# Tuning a minibinder against a bacterial tRNA adenosine deaminase-associated protein

The starting design was an 81-residue minibinder that set a β-sheet and a helix against its target, a bacterial tRNA adenosine deaminase-associated protein. All structures and binding changes described here are a computational model's predictions, not observations.

Target sequence: MTASGTAIESVDFALAAYREEGVWQVAELTPDHATDVETLSAALRRFPGDGGAVGLVAVDEDFFVVVRVAGARTRVMLSDVTAATEWELAAVVVEHLGLPPVDDDDEPEPAGDLELLSDLGVDAMDLAAILDDDELYPDEMLSEIARGLGFGDLFDDVVGLTSA

Starting design: SRRNFPTLEYEGYGISATAFVSSDGRYLALRVERYVDGESITIGYRLYKIDDMSDEEVRRLMREAFEKKVKKYEAYYAAQQ

The two are predicted to dock like this:
């Protein structure tokens, strides 16, 4: 009935990004923090930063989730709703957003608050263009997002991407 | 000059679809949103290459995508009543 669980070993990485005095910082989160939106949000709230913190979670080279917390506000997006048929994290995000359960008729498309990074310089159209590039894996998509936010080199270093 | 397409709206469940056309006119981002209690979330977002499509073909694409989302939400929320 439920989607297959997201095994902890299937999480490629979970990161928290936050700004201190205008300078981006990135910290690794444990995969345990990527079990659901509430747990991830609580972990993110522990970080200092002007305007809160951004969580970047990639799973099995298949999809990613972005969570942004600022004060009591939690904003969430999912890169591909069809991941919810296979991964519990994606299914939990779909449920958190109040979306209908995903089935075979659904197309791979993002969902959630796609304006969650707009005030930081990455709007919903920027996200959609990144997601539409079929040459990119989730870590590379998140690298492009991080570049738009201003910390792409730091992101690449932490996750081990080789830039061209 | 630029190609523009009207917003589609469905009174029930606060669902609307907005088109954003790229500056070069070659791409359309179709965002389907749901508004509940003053908040909006995206429930569908797709880029379409439209440089080889007429305006009428684009409007049909938008309507089909919008109606699919509306039908899914109607069925889901009716079942919860």
């Amino acid at each position: 009935m439920t989607a297959s669980g997201t095994a902890i070993e299937s999480v490629d990485f979970a990161l928290a990004a936050y700004r201190e005095e205008g300078v981006w910082q990135v910290a690794e989160l444990t995969p345990d923090h990527a079990t659901d939106v509430e747990t991830l949000s609580a972990a993110l709230r522990r970080f200092p930063g002007d305007g809160g913190a951004v969580g970047l979670v990639a799973v099995d080279e298949d999809f990613f989730v972005v969570v942004r917390v600022a004060g009591a506000r939690t904003r969430v997006m999912l890169s591909d709703v069809t991941a919810a048929t296979e991964w519990e994290l994606a299914a939990v995000v779909v449920e958190h957003l109040g979306l209908p359960p995903v089935d075979d008729d659904d197309e791979p498309e993002p969902a959630g608050d796609l304006e969650l990074l707009s005030d930081l310089g990455v709007d919903a159209m920027d996200l959609a263009a990144i997601l539409d590039d079929d040459e990119l894996y989730p870590d590379e998509m998140l690298s492009e997002i991080a570049r738009g936010l201003g910390f792409g080199d730091l992101f690449d270093d932490v996750v081990g991407l080789t830039s061209a | 000059s630029r190609r523009n397409f009207p917003t589609l709206e469905y009174e029930g469940y606060g669902i609307s679809a907005t088109a954003f056309v790229s500056s070069d006119g070659r791409y359309l981002a179709l965002r389907v949103e749901r508004y509940v209690d003053g908040e909006s979330i995206t429930i569908g977002y797709r880029l379409y290459k439209i440089d080889d499509m007429s305006d009428e073909e684009v409007r049909r694409l938008m309507r089909e995508a919008f109606e699919k989302k509306v039908k899914k939400y109607e069925a889901y929320y009716a079942a919860q009543q």

The binder's fourth strand ran along a target loop, with Thr42 making a backbone hydrogen bond to the target's Gly112. Further along, Tyr45 and Leu47 rested on a target helix around Ala128. The binder's helix placed Tyr73 and Tyr76 against the target's Pro100, while Arg31, Arg46, Lys69 and Lys72 paired with acidic target residues.

Each round made its swaps on the best design so far, called the reference, and was compared with it.

## Round 1: L47F/K69N/Y77R

Binding under L47F/K69N/Y77R was predicted to be impaired, and the starting design remained the reference. In the binder, Leu47 had packed against the target's Ala128, Ala129 and Asp132, Lys69 had paired with Glu109, and Tyr77 had hydrogen-bonded to the Gly98 backbone. The model could not place the variant reliably. Crowding by phenylalanine or the missing positive charge at 69 might have contributed.

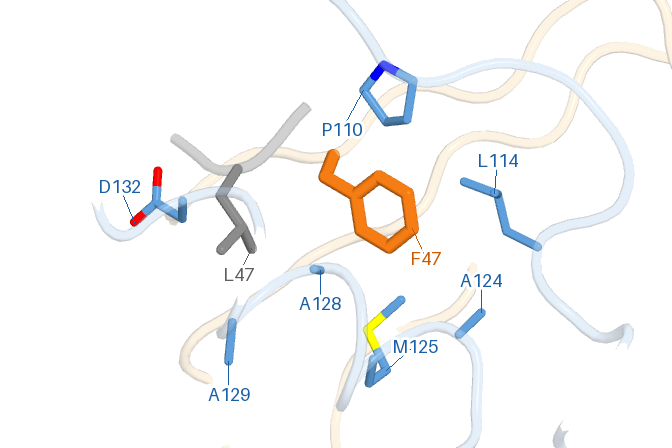
L47F near target Ala128, Ala129 and Asp132, with the old side chain gray, the new one orange and target residues blue. The close-ups each come from a single predicted structure, whose polar contacts are dashed; only those that persist from model to model count as bonds in the text.

## Round 2: F20E/D52E/Y76W

Predicted affinity improved with F20E/D52E/Y76W, and this design became the reference. Trp76 covered the target's Pro100 and Pro101, as tyrosine had. Phe20 had only grazed the target's Met125, and neither new glutamate made a lasting contact. The backbone bond to the target's Gly112 passed from Thr42 to Ile43. Tryptophan's broader face may suit the proline rings, but no swap was tested alone.

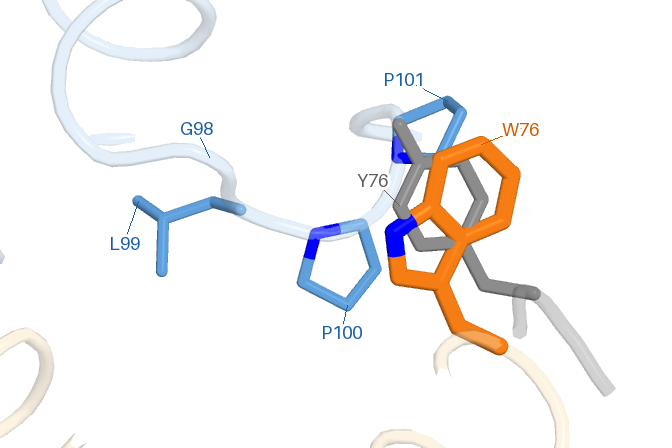
Y76W beside target Pro100 and Pro101.

## Round 3: I43L/R46N/K72R

With I43L/R46N/K72R present, the binder's hold was expected to loosen. Leu43 kept the backbone bond to the target's Gly112 but lost isoleucine's packing on Leu99. Neutral Asn46 gave up arginine's salt bridges to the target's Glu107 and Glu109. Arg72 retained lysine's contacts with Pro100 and Asp106 and added a bond to the Pro101 backbone, so the other two swaps seem likelier causes.

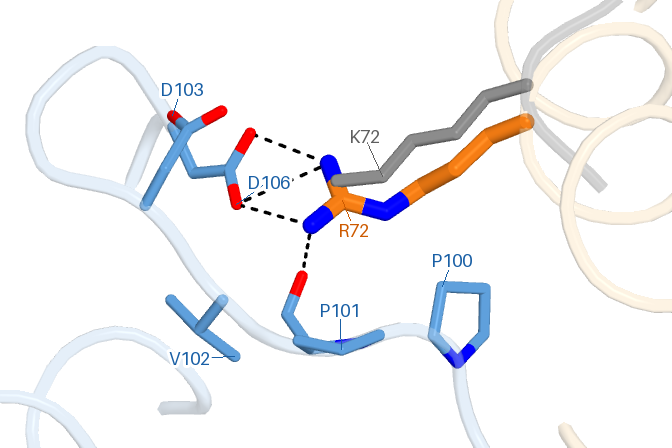
K72R near target Pro100, Pro101 and Asp106.

## Round 4: G44Q/R46G/Y77Q

Modelled binding suffered under G44Q/R46G/Y77Q. Gly44 had only brushed the target's Gly112, whereas Gln44 packed on Leu99. However, Gly46 lost both of arginine's salt bridges, and Gln77 lost tyrosine's bond to the target's Gly98. Those losses plausibly outweighed the new packing.

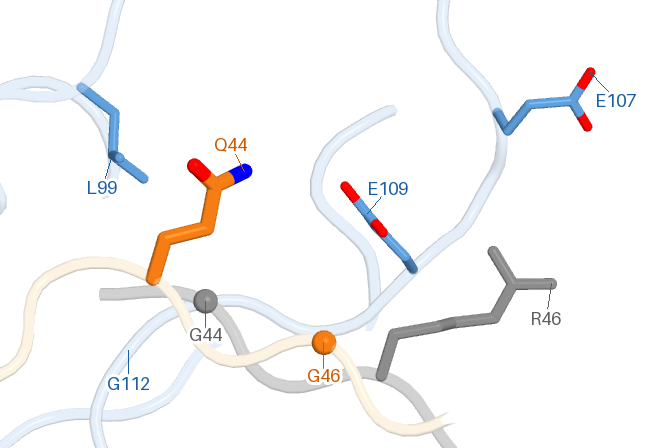
G44Q and R46G with target Leu99, Glu107, Glu109 and Gly112.

## Round 5: R31A/I43S/K72G

Computed affinity fell sharply with R31A/I43S/K72G, and no dependable pose emerged. The swaps removed the side chains that had paired with the target's Glu115 (Arg31), packed on Leu99 (Ile43), and reached Pro100 and Asp106 (Lys72). Losing all three may have been too much, and glycine also tends to destabilize a helix.

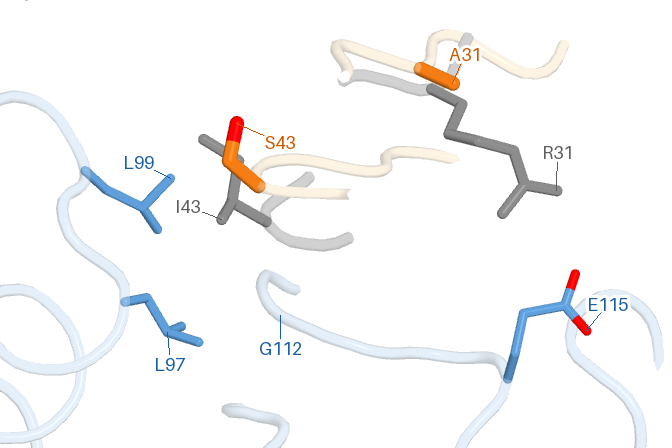
I43S and R31A with target Leu97, Leu99, Gly112 and Glu115.

## Round 6: Y27R/I43V/Y45G

With Y27R/I43V/Y45G in place, the predicted hold loosened greatly. Tyr27 had rested on the target's Met125, Ile43 on Leu99, and Tyr45 on Leu114 and Ala124. The model found no trustworthy placement for the variant. Removing two aromatic rings and shortening the isoleucine probably left these nonpolar surfaces poorly covered.

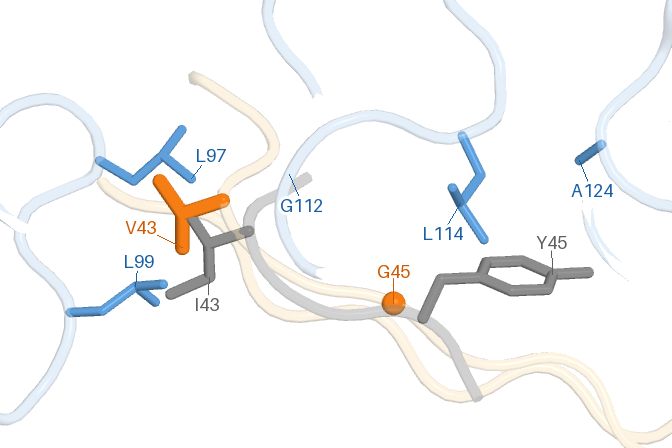
I43V and Y45G with target Leu99, Leu114 and Ala124.

## Round 7: Y27F/E39R/Y45R

Binding under Y27F/E39R/Y45R was predicted to weaken. Phe27 lost tyrosine's contact with the target's Met125, and Arg39 lost glutamate's faint contact with the target's Arg73. Arg45 made a backbone hydrogen bond to the target's Glu109 but no longer packed on Leu114 and Ala124. As in round 6, this patch may have missed its aromatic ring, though position 27 changed both times too.

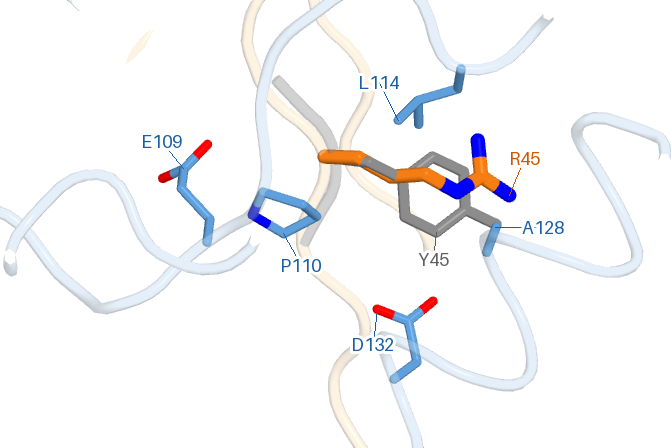
Y45R, with the old binder laid onto the new pose, near target Glu109, Pro110, Leu114 and Ala128.

## Round 8: T42R

Predicted affinity was compromised by T42R alone. Threonine had packed on the target's Gly112 and Asp113. Arginine reached Asp113 and formed a salt bridge with Glu115, but it also came close to the target's Arg75, and the binder's Arg46 lost its bridge to Glu107. Repulsion between like charges may have outweighed the new pairing.

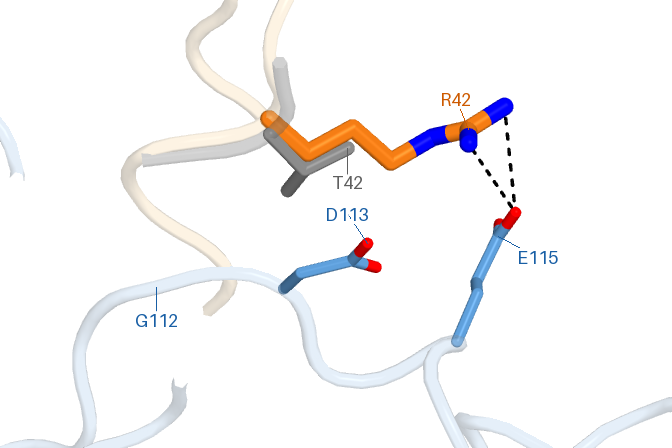
T42R with target Gly112, Asp113 and Glu115.

## Round 9: K72E

With K72E present, the binder's hold was expected to stay about the same, and the reference was kept. Glutamate lost lysine's salt bridge to the target's Asp106 and only skimmed Pro100. The binder's Arg46 also let go of Glu107. The contacts do not explain this tolerance, but it suggests that both bridges contributed little here.

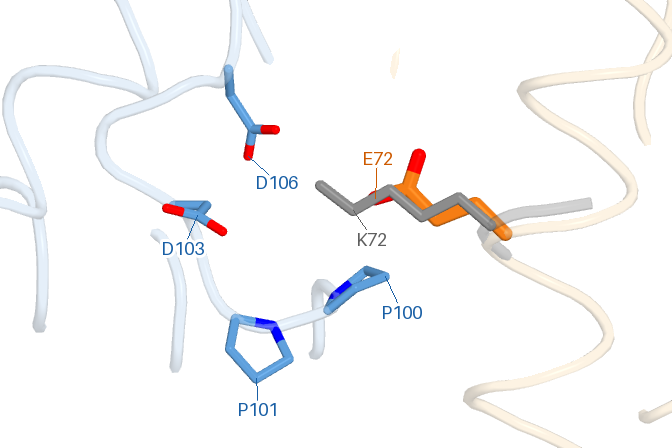
K72E near target Pro100, Asp103 and Asp106.

## Round 10: Y73S

Binding under Y73S was impaired in the model. Tyrosine had packed on the target's Leu99 and Pro100, while serine made no stable contact. A small polar side chain apparently could not replace a ring against this nonpolar stretch.

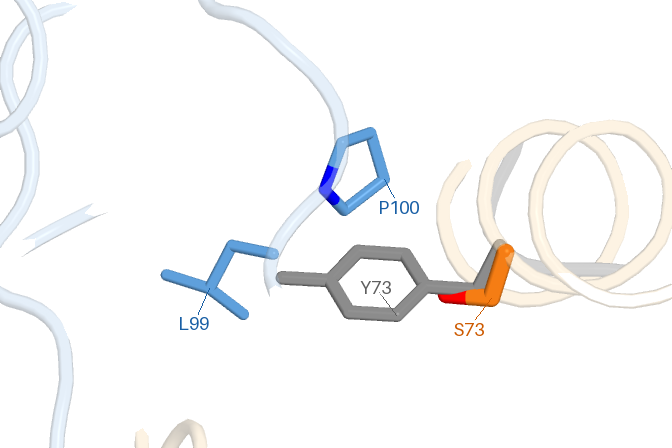
Y73S beside target Leu99 and Pro100.

## Round 11: G44A

Predicted affinity improved greatly with G44A, which joined the round 2 swaps in a new reference. Alanine only grazed the target's Glu109, much as glycine had grazed Gly112. The larger changes were elsewhere: the binder's Ser22 gained packing on the target's Met125, Ile41 packed on Leu97, and Arg34 bonded to the Gly98 backbone. Tyr77 lost its bond to Gly98, and Ile43 let go of Leu99 and Gly112, whose backbone now paired with Thr42 again.

Alanine is less flexible than glycine, so it may have steadied the strand in a better position.

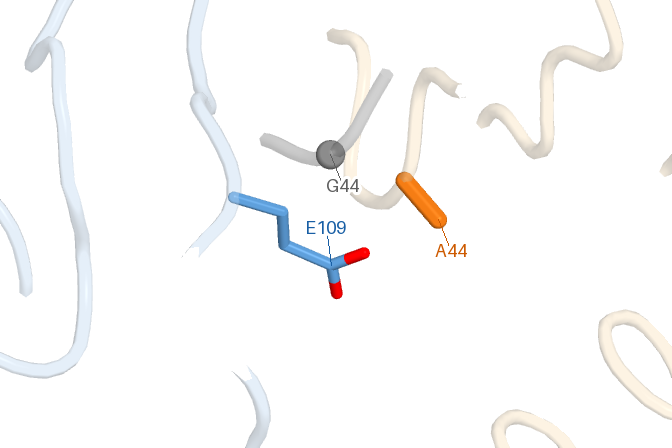
G44A, with the old binder laid onto the new pose, near target Glu109.

## Round 12: V21P

With V21P in place, the modelled hold loosened sharply. Valine had made only a glancing contact with the target's Met125, and proline made no steady one. Elsewhere, the binder's Ile41 lost Leu97 and Leu99, although Ile43 and Tyr77 regained contacts with that stretch. Proline lacks a backbone NH, so it may have disturbed the binder's second strand and the sheet around it.

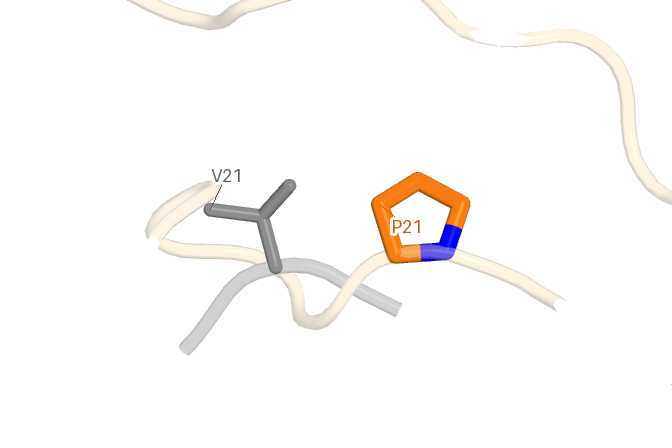
V21P, with no target residue close enough to be drawn.

## Round 13: T42I/R46L/K72D

Binding under T42I/R46L/K72D was predicted to be severely impaired, and the pose was too uncertain to read. Thr42 had bonded to the target's Gly112 and packed on Leu114, Arg46 had paired with Glu109, and Lys72 with Asp103 and Asp106. Since an acid at 72 was tolerated in round 9, albeit on an earlier reference, the strand swaps are the stronger suspects.

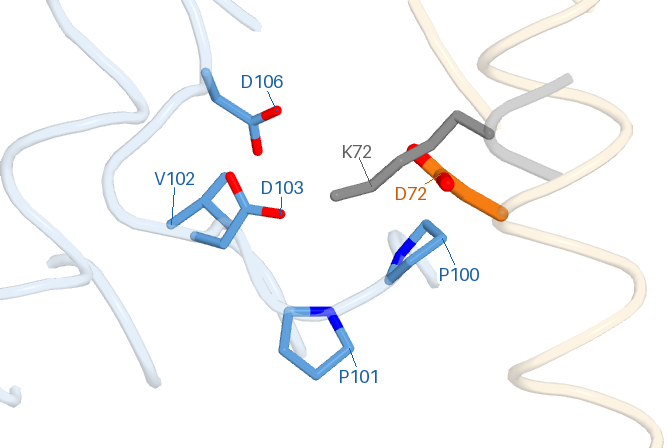
K72D near target Pro100, Asp103 and Asp106.

## Round 14: L47Q

Computed affinity dropped steeply with L47Q. Leucine had covered the target's Ala128 and Ala129, while glutamine reached only Ala128. The contacts gained in round 11 vanished, and new ones from the binder's Glu39 and Ile43 did not compensate. A polar amide probably suits these alanines poorly.

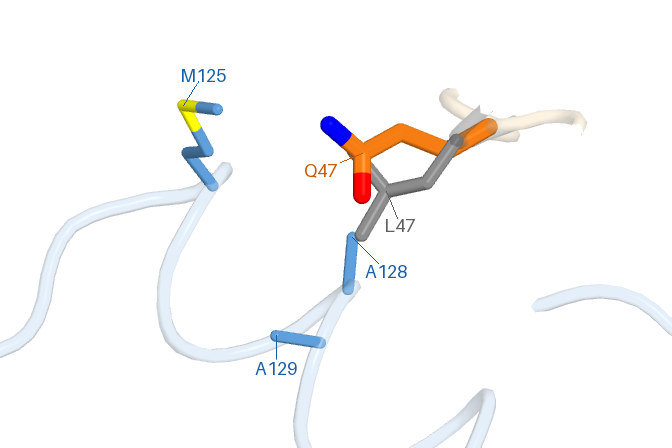
L47Q with target Met125, Ala128 and Ala129.

## Round 15: T42L

With T42L present, the hold was expected to loosen greatly. Leucine packed on the target's Asp113 and Glu115, in place of threonine's contacts with Gly112 and Leu114. The pose shifted, handing the Gly112 backbone bond to the binder's Ile43 and erasing the round 11 gains. Together with the arginine and isoleucine variants, this suggests that a compact polar residue fits best here.

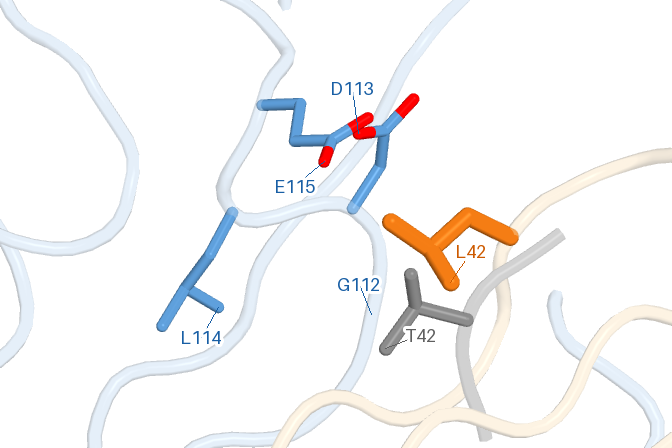
T42L, with the old binder laid onto the new pose, near target Gly112, Asp113, Leu114 and Glu115.

## The final design

The best design came from round 11 and carried F20E/G44A/D52E/Y76W. It was predicted to bind far better than the start, with a confidently modelled interface.

Final design: SRRNFPTLEYEGYGISATAEVSSDGRYLALRVERYVDGESITIAYRLYKIDEMSDEEVRRLMREAFEKKVKKYEAWYAAQQ

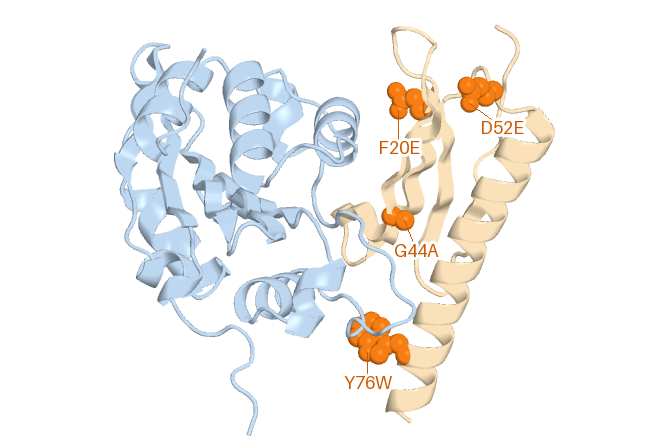
The whole final complex, with the target pale blue, the binder pale orange and the side chains that differ from the start as orange spheres.

## What this target wants

The predictions favor a well-seated fourth strand in the binder, with threonine at 42 against the target's Gly112 and alanine rather than glycine at 44. They also favor nonpolar cover: Leu47 on the target's Ala128 and Ala129, Tyr73 on Pro100 and, less certainly, Tyr45 on Leu114 and Trp76 on Pro100 and Pro101.

Positive charge appears useful where the binder's Arg31, Arg46 and Lys69 meet the target's Glu115 and Glu109, though none was changed alone. At 72 it seemed dispensable. The predictions argue against larger side chains at 42, polar replacements such as glutamine at 47 or serine at 73, and proline in the sheet at 21.